Tuning a minibinder against a bacterial aldolase/epimerase domain

A tyrosine sits on a loop leading into a long strand of the target, a bacterial dihydroneopterin aldolase/epimerase domain-containing protein. The starting design, a 91-residue minibinder, gathered several side chains around that ring. All structures and binding effects described here, however believable, were computed and never measured.

Target sequence: MRILIEDLTFETILGILPHERTTPQRIRIDCAINYVYSDEQFINYADVASEIVRIMNDARFELIETALNVLASALKERFPLIDGLDLSIRKPDILPYCTVGVQQNFSF

Starting binder sequence: GIKSEEMDIIVEFKSPELFDELAEFLQEKFEKLLEEFLAEDEEDFSEEDLEFEAVSKGGNPKGFQFRFKRDSAVLPGLAEKIIAFLQEFVQ

The predicted pose of the binder on its target:
Amino acid sequence: MRILIEDLTFETILGILPHERTTPQRIRIDCAINYVYSDEQFINYADVASEIVRIMNDARFELIETALNVLASALKERFPLIDGLDLSIRKPDILPYCTVGVQQNFSF
Amino acid sequence: GIKSEEMDIIVEFKSPELFDELAEFLQEKFEKLLEEFLAEDEEDFSEEDLEFEAVSKGGNPKGFQFRFKRDSAVLPGLAEKIIAFLQEFVQ
Repeated sequence: MRILIEDLTFETILGILPHERTTPQRIRIDCAINYVYSDEQFINYADVASEIVRIMNDARFELIETALNVLASALKERFPLIDGLDLSIRKPDILPYCTVGVQQNFSF
Repeated sequence: GIKSEEMDIIVEFKSPELFDELAEFLQEKFEKLLEEFLAEDEEDFSEEDLEFEAVSKGGNPKGFQFRFKRDSAVLPGLAEKIIAFLQEFVQ
């Protein structure tokens, strides 16, 4: 089974630049989840999205790379049926001429 | 255990005109930035483990992608260095 969460957009503290440490910025997260199908259990995509937002807001990450790895670990722990994740985090407003982001695939 | 096979850093320009204007210059500078980054911290990581390529959508070039063929744990902080470089360039 595969769940797609696309264009999960919200403001949070992320980055190492001085203004990033104090001013929330808009980020965009895309998440694709592969999970083990079960008659009794499924993954609720709204719960996944809520968990992502909670972690990003609580941790106030410096590095995007760190955020991706922490999200992957936390999502697997909370949703043990997950067997694969494709995650990306983009900063669409960090520069006037481009968006910068990191994408990473995880397997369990 | 958690395994990652591939990590991509994506720089996407907000217009094709900006990409056309800047692409050749930035490609050379990104290559030098990567060489400096790799020399500082990751002696067992080689240029063969990294692909740097143009990214397009609908047949139009849109930016650059830095694709790492190894476990992502090797290169923390490169996305942030790229952002810092790009901010200085705009100034």

The binder's first strand paired with target residues T99 to S107. Its second helix lay against the target's Y97 at one end and donated backbone hydrogen bonds to the target's E65 at the other. Each variant was built on the best design so far, the incumbent, and its replacements were kept only if it outperformed that design. Replacements always refer to the binder, and the residues they touch belong to the target unless stated otherwise.

The first variant combined V11R and S72N. On the binder's first strand, V11 had rested against C98, while S72, in a loop, had hydrogen-bonded to Q104. The predicted interface became far weaker. No reliable binding arrangement emerged, so the contacts could not explain why, although a long, charged arginine may fit poorly where a compact valine sat.

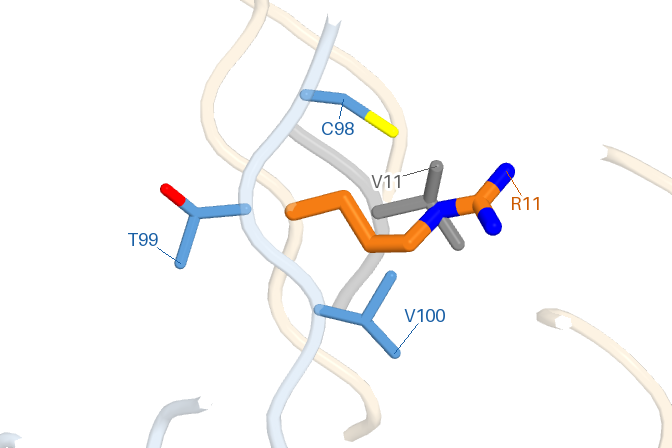
V11R near target C98, T99 and V100, with the old side chain gray, the new one orange and target residues blue. The close-ups each come from a single predicted structure, whose polar contacts are dashed; the discussion ignores those that don't recur across predictions.

Next came I2M and E80K. Near the binder's N-terminus, I2 had touched S73, F106 and F108. In its second helix, E80 had met I16, L63 and the I64 backbone, close to the like-charged E65. The modelled grip stayed about as it was. M2 retained both phenylalanines and K80 retained I16, but binder G77 and A79 lost their bonds to E65, perhaps offsetting any relief of charge repulsion.

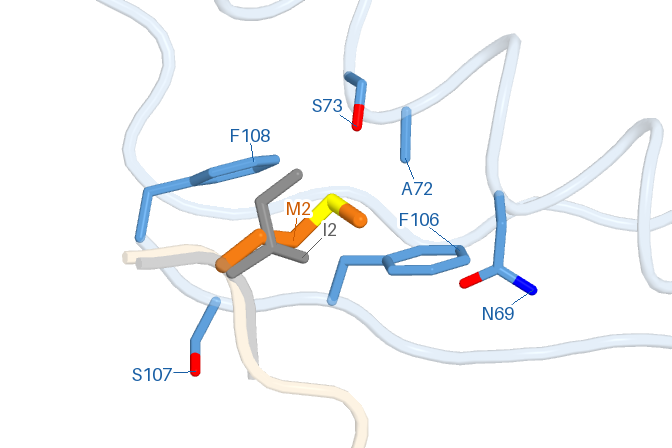
I2M beside target A72, S73, F106 and F108.

E5D and K14W changed a strand residue that grazed N105 and a loop lysine that lay against Y97 and C98 while hydrogen-bonding to the P92 and L95 backbone. Interaction was predicted to be disfavoured. D5 behaved much like E5. W14 touched P96, Y97 and C98 but lost the bonds to P92 and L95, suggesting that bulk could not replace the lysine's polar reach.

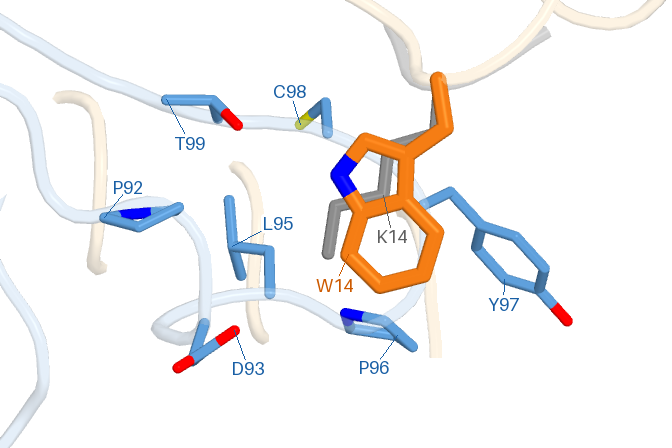
K14W among target P92, L95, P96, Y97 and C98.

In the variant with E12A and L86Q, strand residue E12 had paired through its backbone with T99, and helix residue L86 had leaned on L95 and Y97. What followed was a large predicted impairment. These contacts all persisted and so offered no explanation, though glutamine may be costly to bury in a greasy patch.

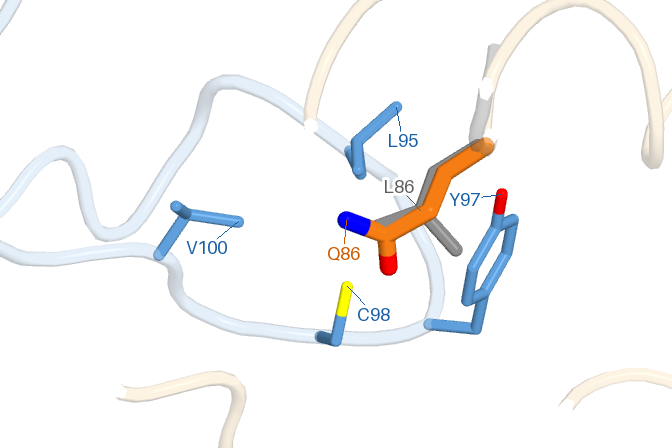
L86Q beside target L95, Y97, C98 and V100.

L78H and Q87I both fell in the second helix, where L78 had bonded to E65 through its backbone and Q87 had touched L95. The model estimated little change in binding. H78 kept the backbone bond, and I87 shifted to L17, apparently trading one contact for a comparable one.

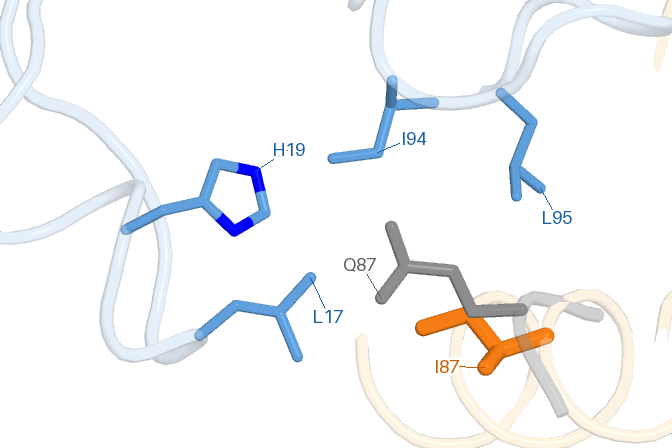
Q87I near target L17, I94 and L95.

E6Q and D8N neutralized two strand residues whose backbones paired with N105 and Q103, respectively. The computed interface was neither stronger nor weaker. Pairing survived and N8 added a hydrogen bond to Q103, but such a bond may gain little over one with water.

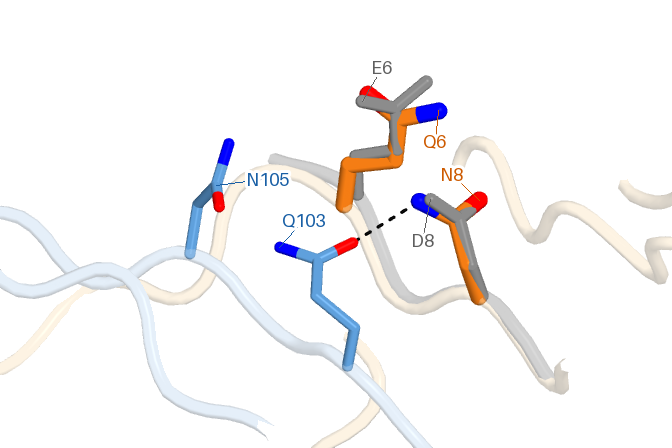
E6Q and D8N opposite target N105 and Q103.

I2V and I10P altered the isoleucine beside S73, F106 and F108 and the one paired with G101. The predicted grip was essentially unchanged. V2 still reached both phenylalanines, and binder E12 gained a salt bridge with R28. Proline often disrupts strands, yet P10 nestled against G101 and kept a backbone bond, presumably through its carbonyl.

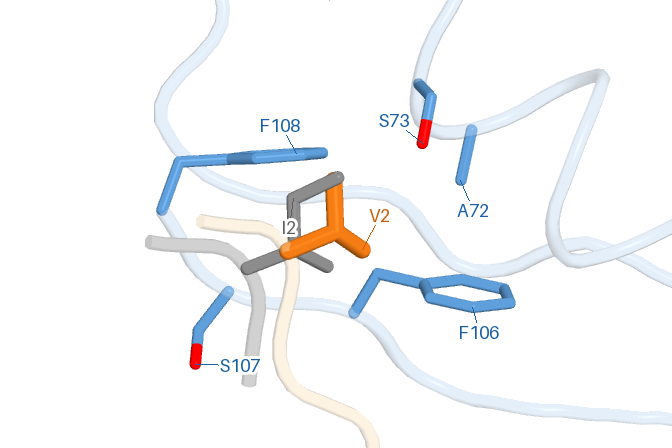
I2V near target S73, F106 and F108.

D8E and L86V lengthened the acid paired with Q103 and shortened the leucine against L95 and Y97. Interaction was disfavoured in the prediction. E8 stayed paired, but V86 lost Y97 entirely, and binder K14 let go of L95. Valine was probably too short for the position and less suited to a helix.

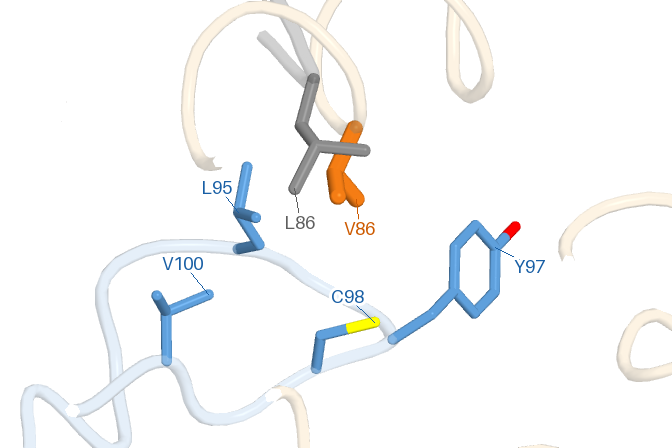
L86V beside target L95, Y97 and C98.

A79R and V90I sat at opposite ends of the second helix, where the A79 backbone had bonded to E65 and V90 had touched Y97. A large impairment of binding was predicted. R79 formed a salt bridge with E65, but the backbone bonds from binder positions 77 and 79 vanished, and I90 moved to L95 and P96. The larger side chains may have displaced the helix.

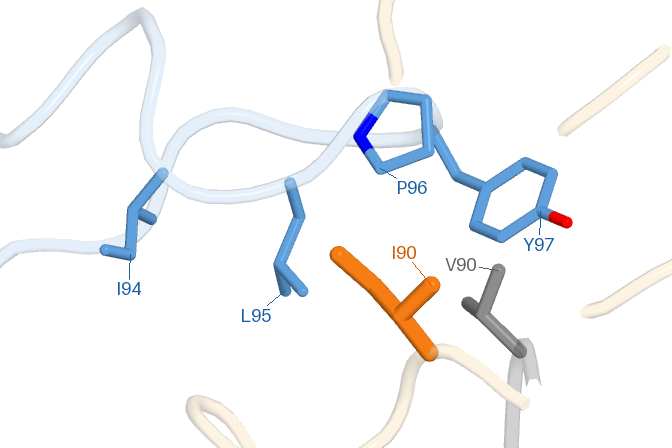
V90I near target L95, P96 and Y97.

A79R was also tried with F13W, replacing both the alanine bonded to E65 and a strand phenylalanine lying against Y97 and C98. The model estimated diminished binding. W13 only skimmed those residues, and the R79 salt bridge again came with the loss of the same backbone bonds. An attractive charge pair seemingly did not repay the disturbance.

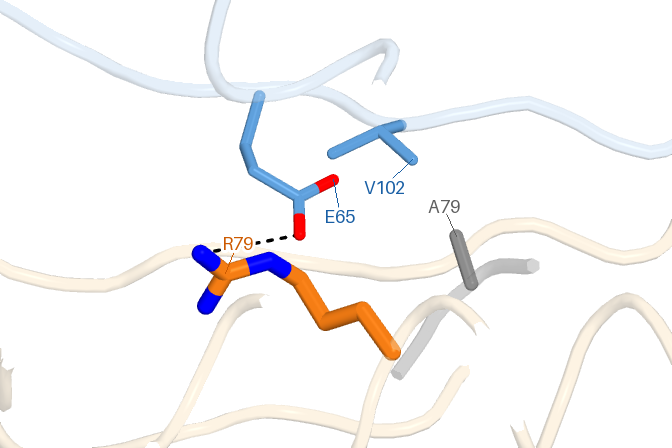
A79R beside target E65 and V102.

I9M and L78Y changed a strand residue in faint contact with G101 and V102 and the leucine whose backbone bonded to E65. The modelled interface became weaker. M9 reached V100, but binder positions 77 and 78 both lost their E65 bonds. Since a variant with histidine at 78 had been tolerated, the larger tyrosine or the accompanying methionine may have unsettled the fit.

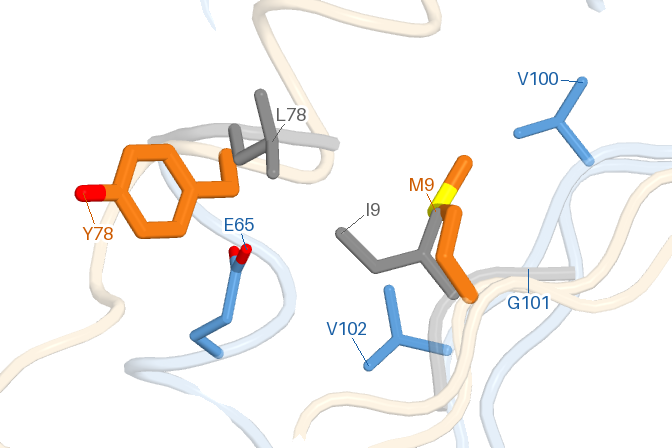
I9M and L78Y with target E65, V100, G101 and V102.

K14W and V90I together replaced the lysine bonded to P92 and L95 and the valine touching Y97. The predicted grip loosened greatly. W14 retained only its backbone pairing with Y97, I90 merely brushed P96, and binder L18 lost the tyrosine too. Added bulk probably disrupted the cluster around that ring.

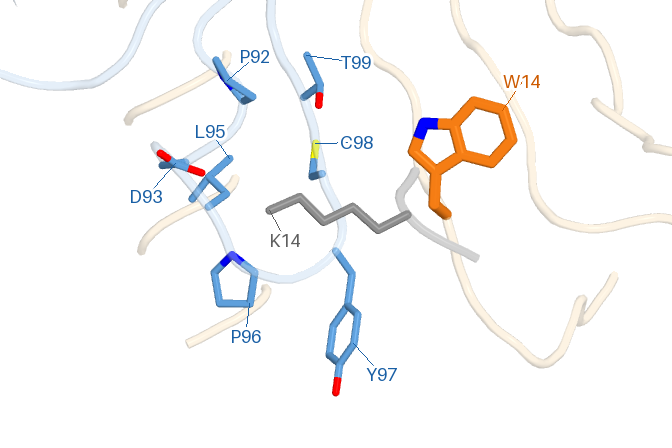
K14W with target P92, L95, Y97 and C98.

K3Q and L75H affected a strand residue paired with S107 and a loop residue scarcely reaching E65. Predicted interaction was largely unaffected. Both positions kept those contacts, although binder A79 lost its E65 bond. Neither side chain appeared to contribute much.

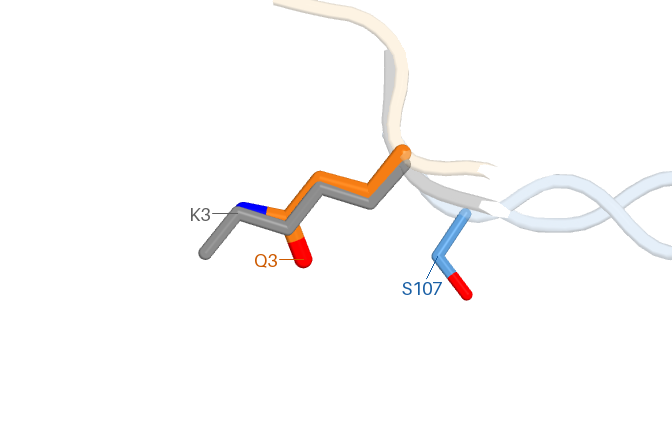
K3Q opposite target S107.

D8T and P76F replaced the aspartate paired with Q103 and a loop proline that only grazed L63 and E65. What followed was a predicted enhancement, and this variant became the incumbent. T8 maintained the pairing, while F76 settled against L63, E65 and T66. The ring plausibly covered unused surface, and threonine suits strands, so either could have helped.

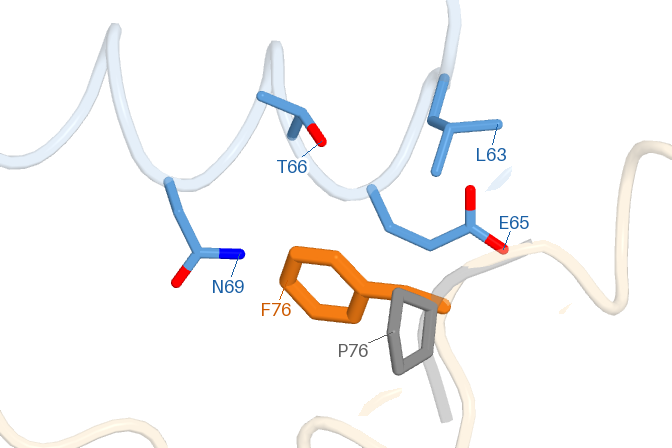
P76F beside target L63, E65 and T66.

F13M and E80M were made on that new incumbent, in which F13 touched C98 and E80 met I16, L63 and I64 near E65. The model estimated boosted binding, and both replacements were carried forward. M13 touched Y97, M80 rested on I16, and binder M7, L86 and F89 gained E65, C98 and Y97, respectively. Removing an acid near E65 while offering I16 a nonpolar partner may have helped, as may the flexibility of M13.

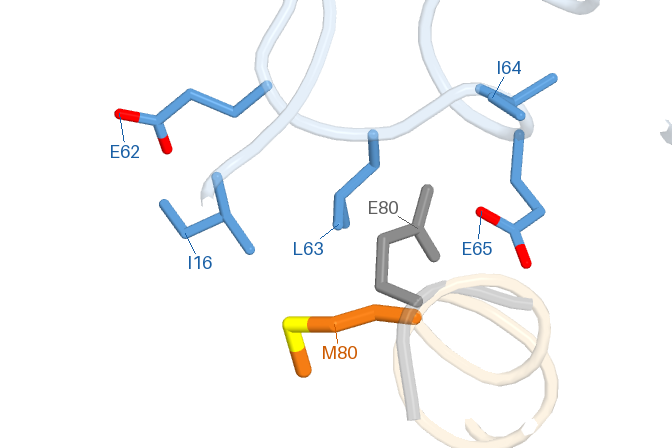
E80M near target I16, L63, I64 and E65.

M7R and the reversion M13F removed strand methionines that had contacted E65, V102 and Q104 in the first case and Y97 in the second. The computed interface became far weaker. R7 lost V102, F13 touched Y97 and C98, and binder F76 slipped off E65 and T66. Because earlier incumbents had accommodated F13, a charge at the partly nonpolar position 7 was the likelier cause.

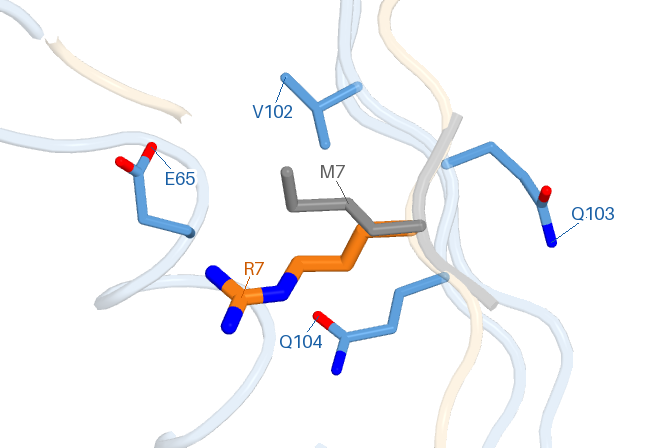
M7R beside target E65, V102 and Q104.

M7L and F89G changed the same methionine, against E65, V102 and Q104, and a helix phenylalanine against Y97. The modelled grip was much looser. L7 no longer reached E65, and both G89 and binder M13 lost close contact with Y97. Glycine removes a ring and tends to destabilize helices, though the branched leucine may have shared the blame.

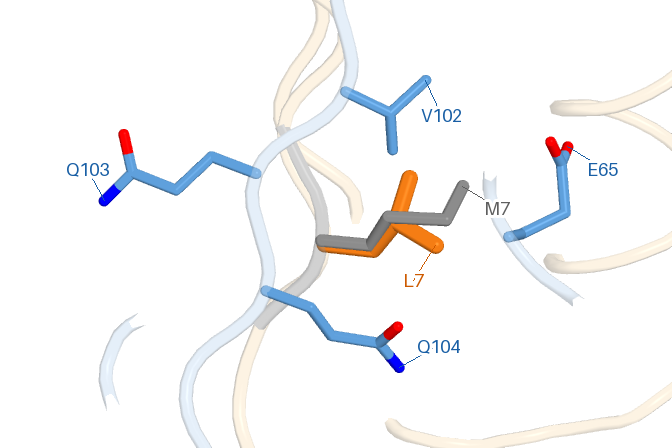
M7L beside target E65, V102 and Q104.

E6T and V11S altered the strand where it paired with N105 and where it touched C98. Interaction was predicted to be strongly disfavoured. T6 lost its pairing, S11 hardly reached C98, and binder M13 left Y97. New contacts from binder E12 to R28 and S15 to Y97 did not compensate. A small polar serine may have left the strand poorly seated.

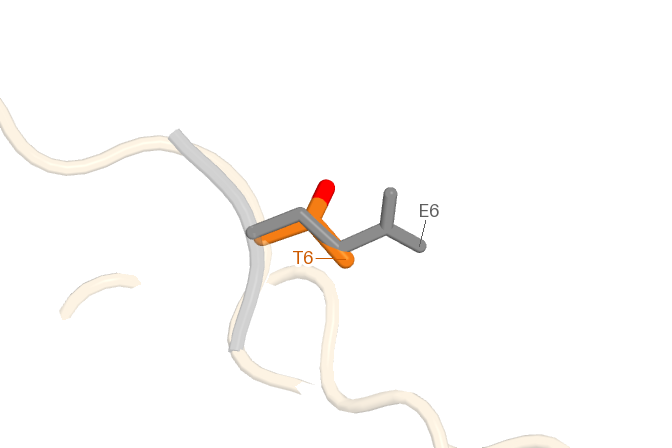
E6T, with no target residue close enough to be drawn.

The best design overall carried D8T, F13M, P76F and E80M. It was predicted to bind far better than the start, with a confidently modelled interface.

Final binder sequence: GIKSEEMTIIVEMKSPELFDELAEFLQEKFEKLLEEFLAEDEEDFSEEDLEFEAVSKGGNPKGFQFRFKRDSAVLFGLAMKIIAFLQEFVQ

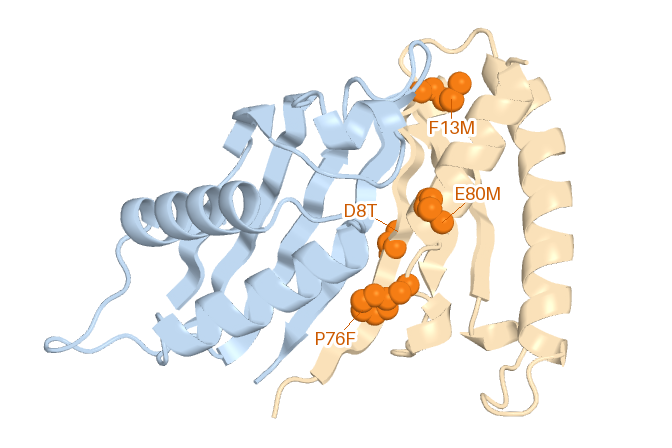
The final complex, with the target pale blue, the binder pale orange and side chains that differ from the start as orange spheres.

The predictions favor a binder that pairs its strand with target T99 to S107 and surrounds Y97 with well-fitted nonpolar side chains, here M13, L18, L86, F89 and V90. They favor lysine at 14 for the target's loop backbone, valine at 11 against C98, and methionine at 7 between E65 and V102. Around E65, they favor intact backbone bonds from binder positions 77 to 79, flanked by an aromatic ring at 76 and an uncharged, nonpolar residue at 80 facing I16.

Because replacements came in pairs, the case against any one of them remains an inference. Still, the predictions argue for avoiding polar or charged residues at 7, 11 and 86, shorter side chains at 86 and 89, tryptophan at 13 or 14, isoleucine at 90, and an arginine at 79 that gains a salt bridge as backbone bonds are lost.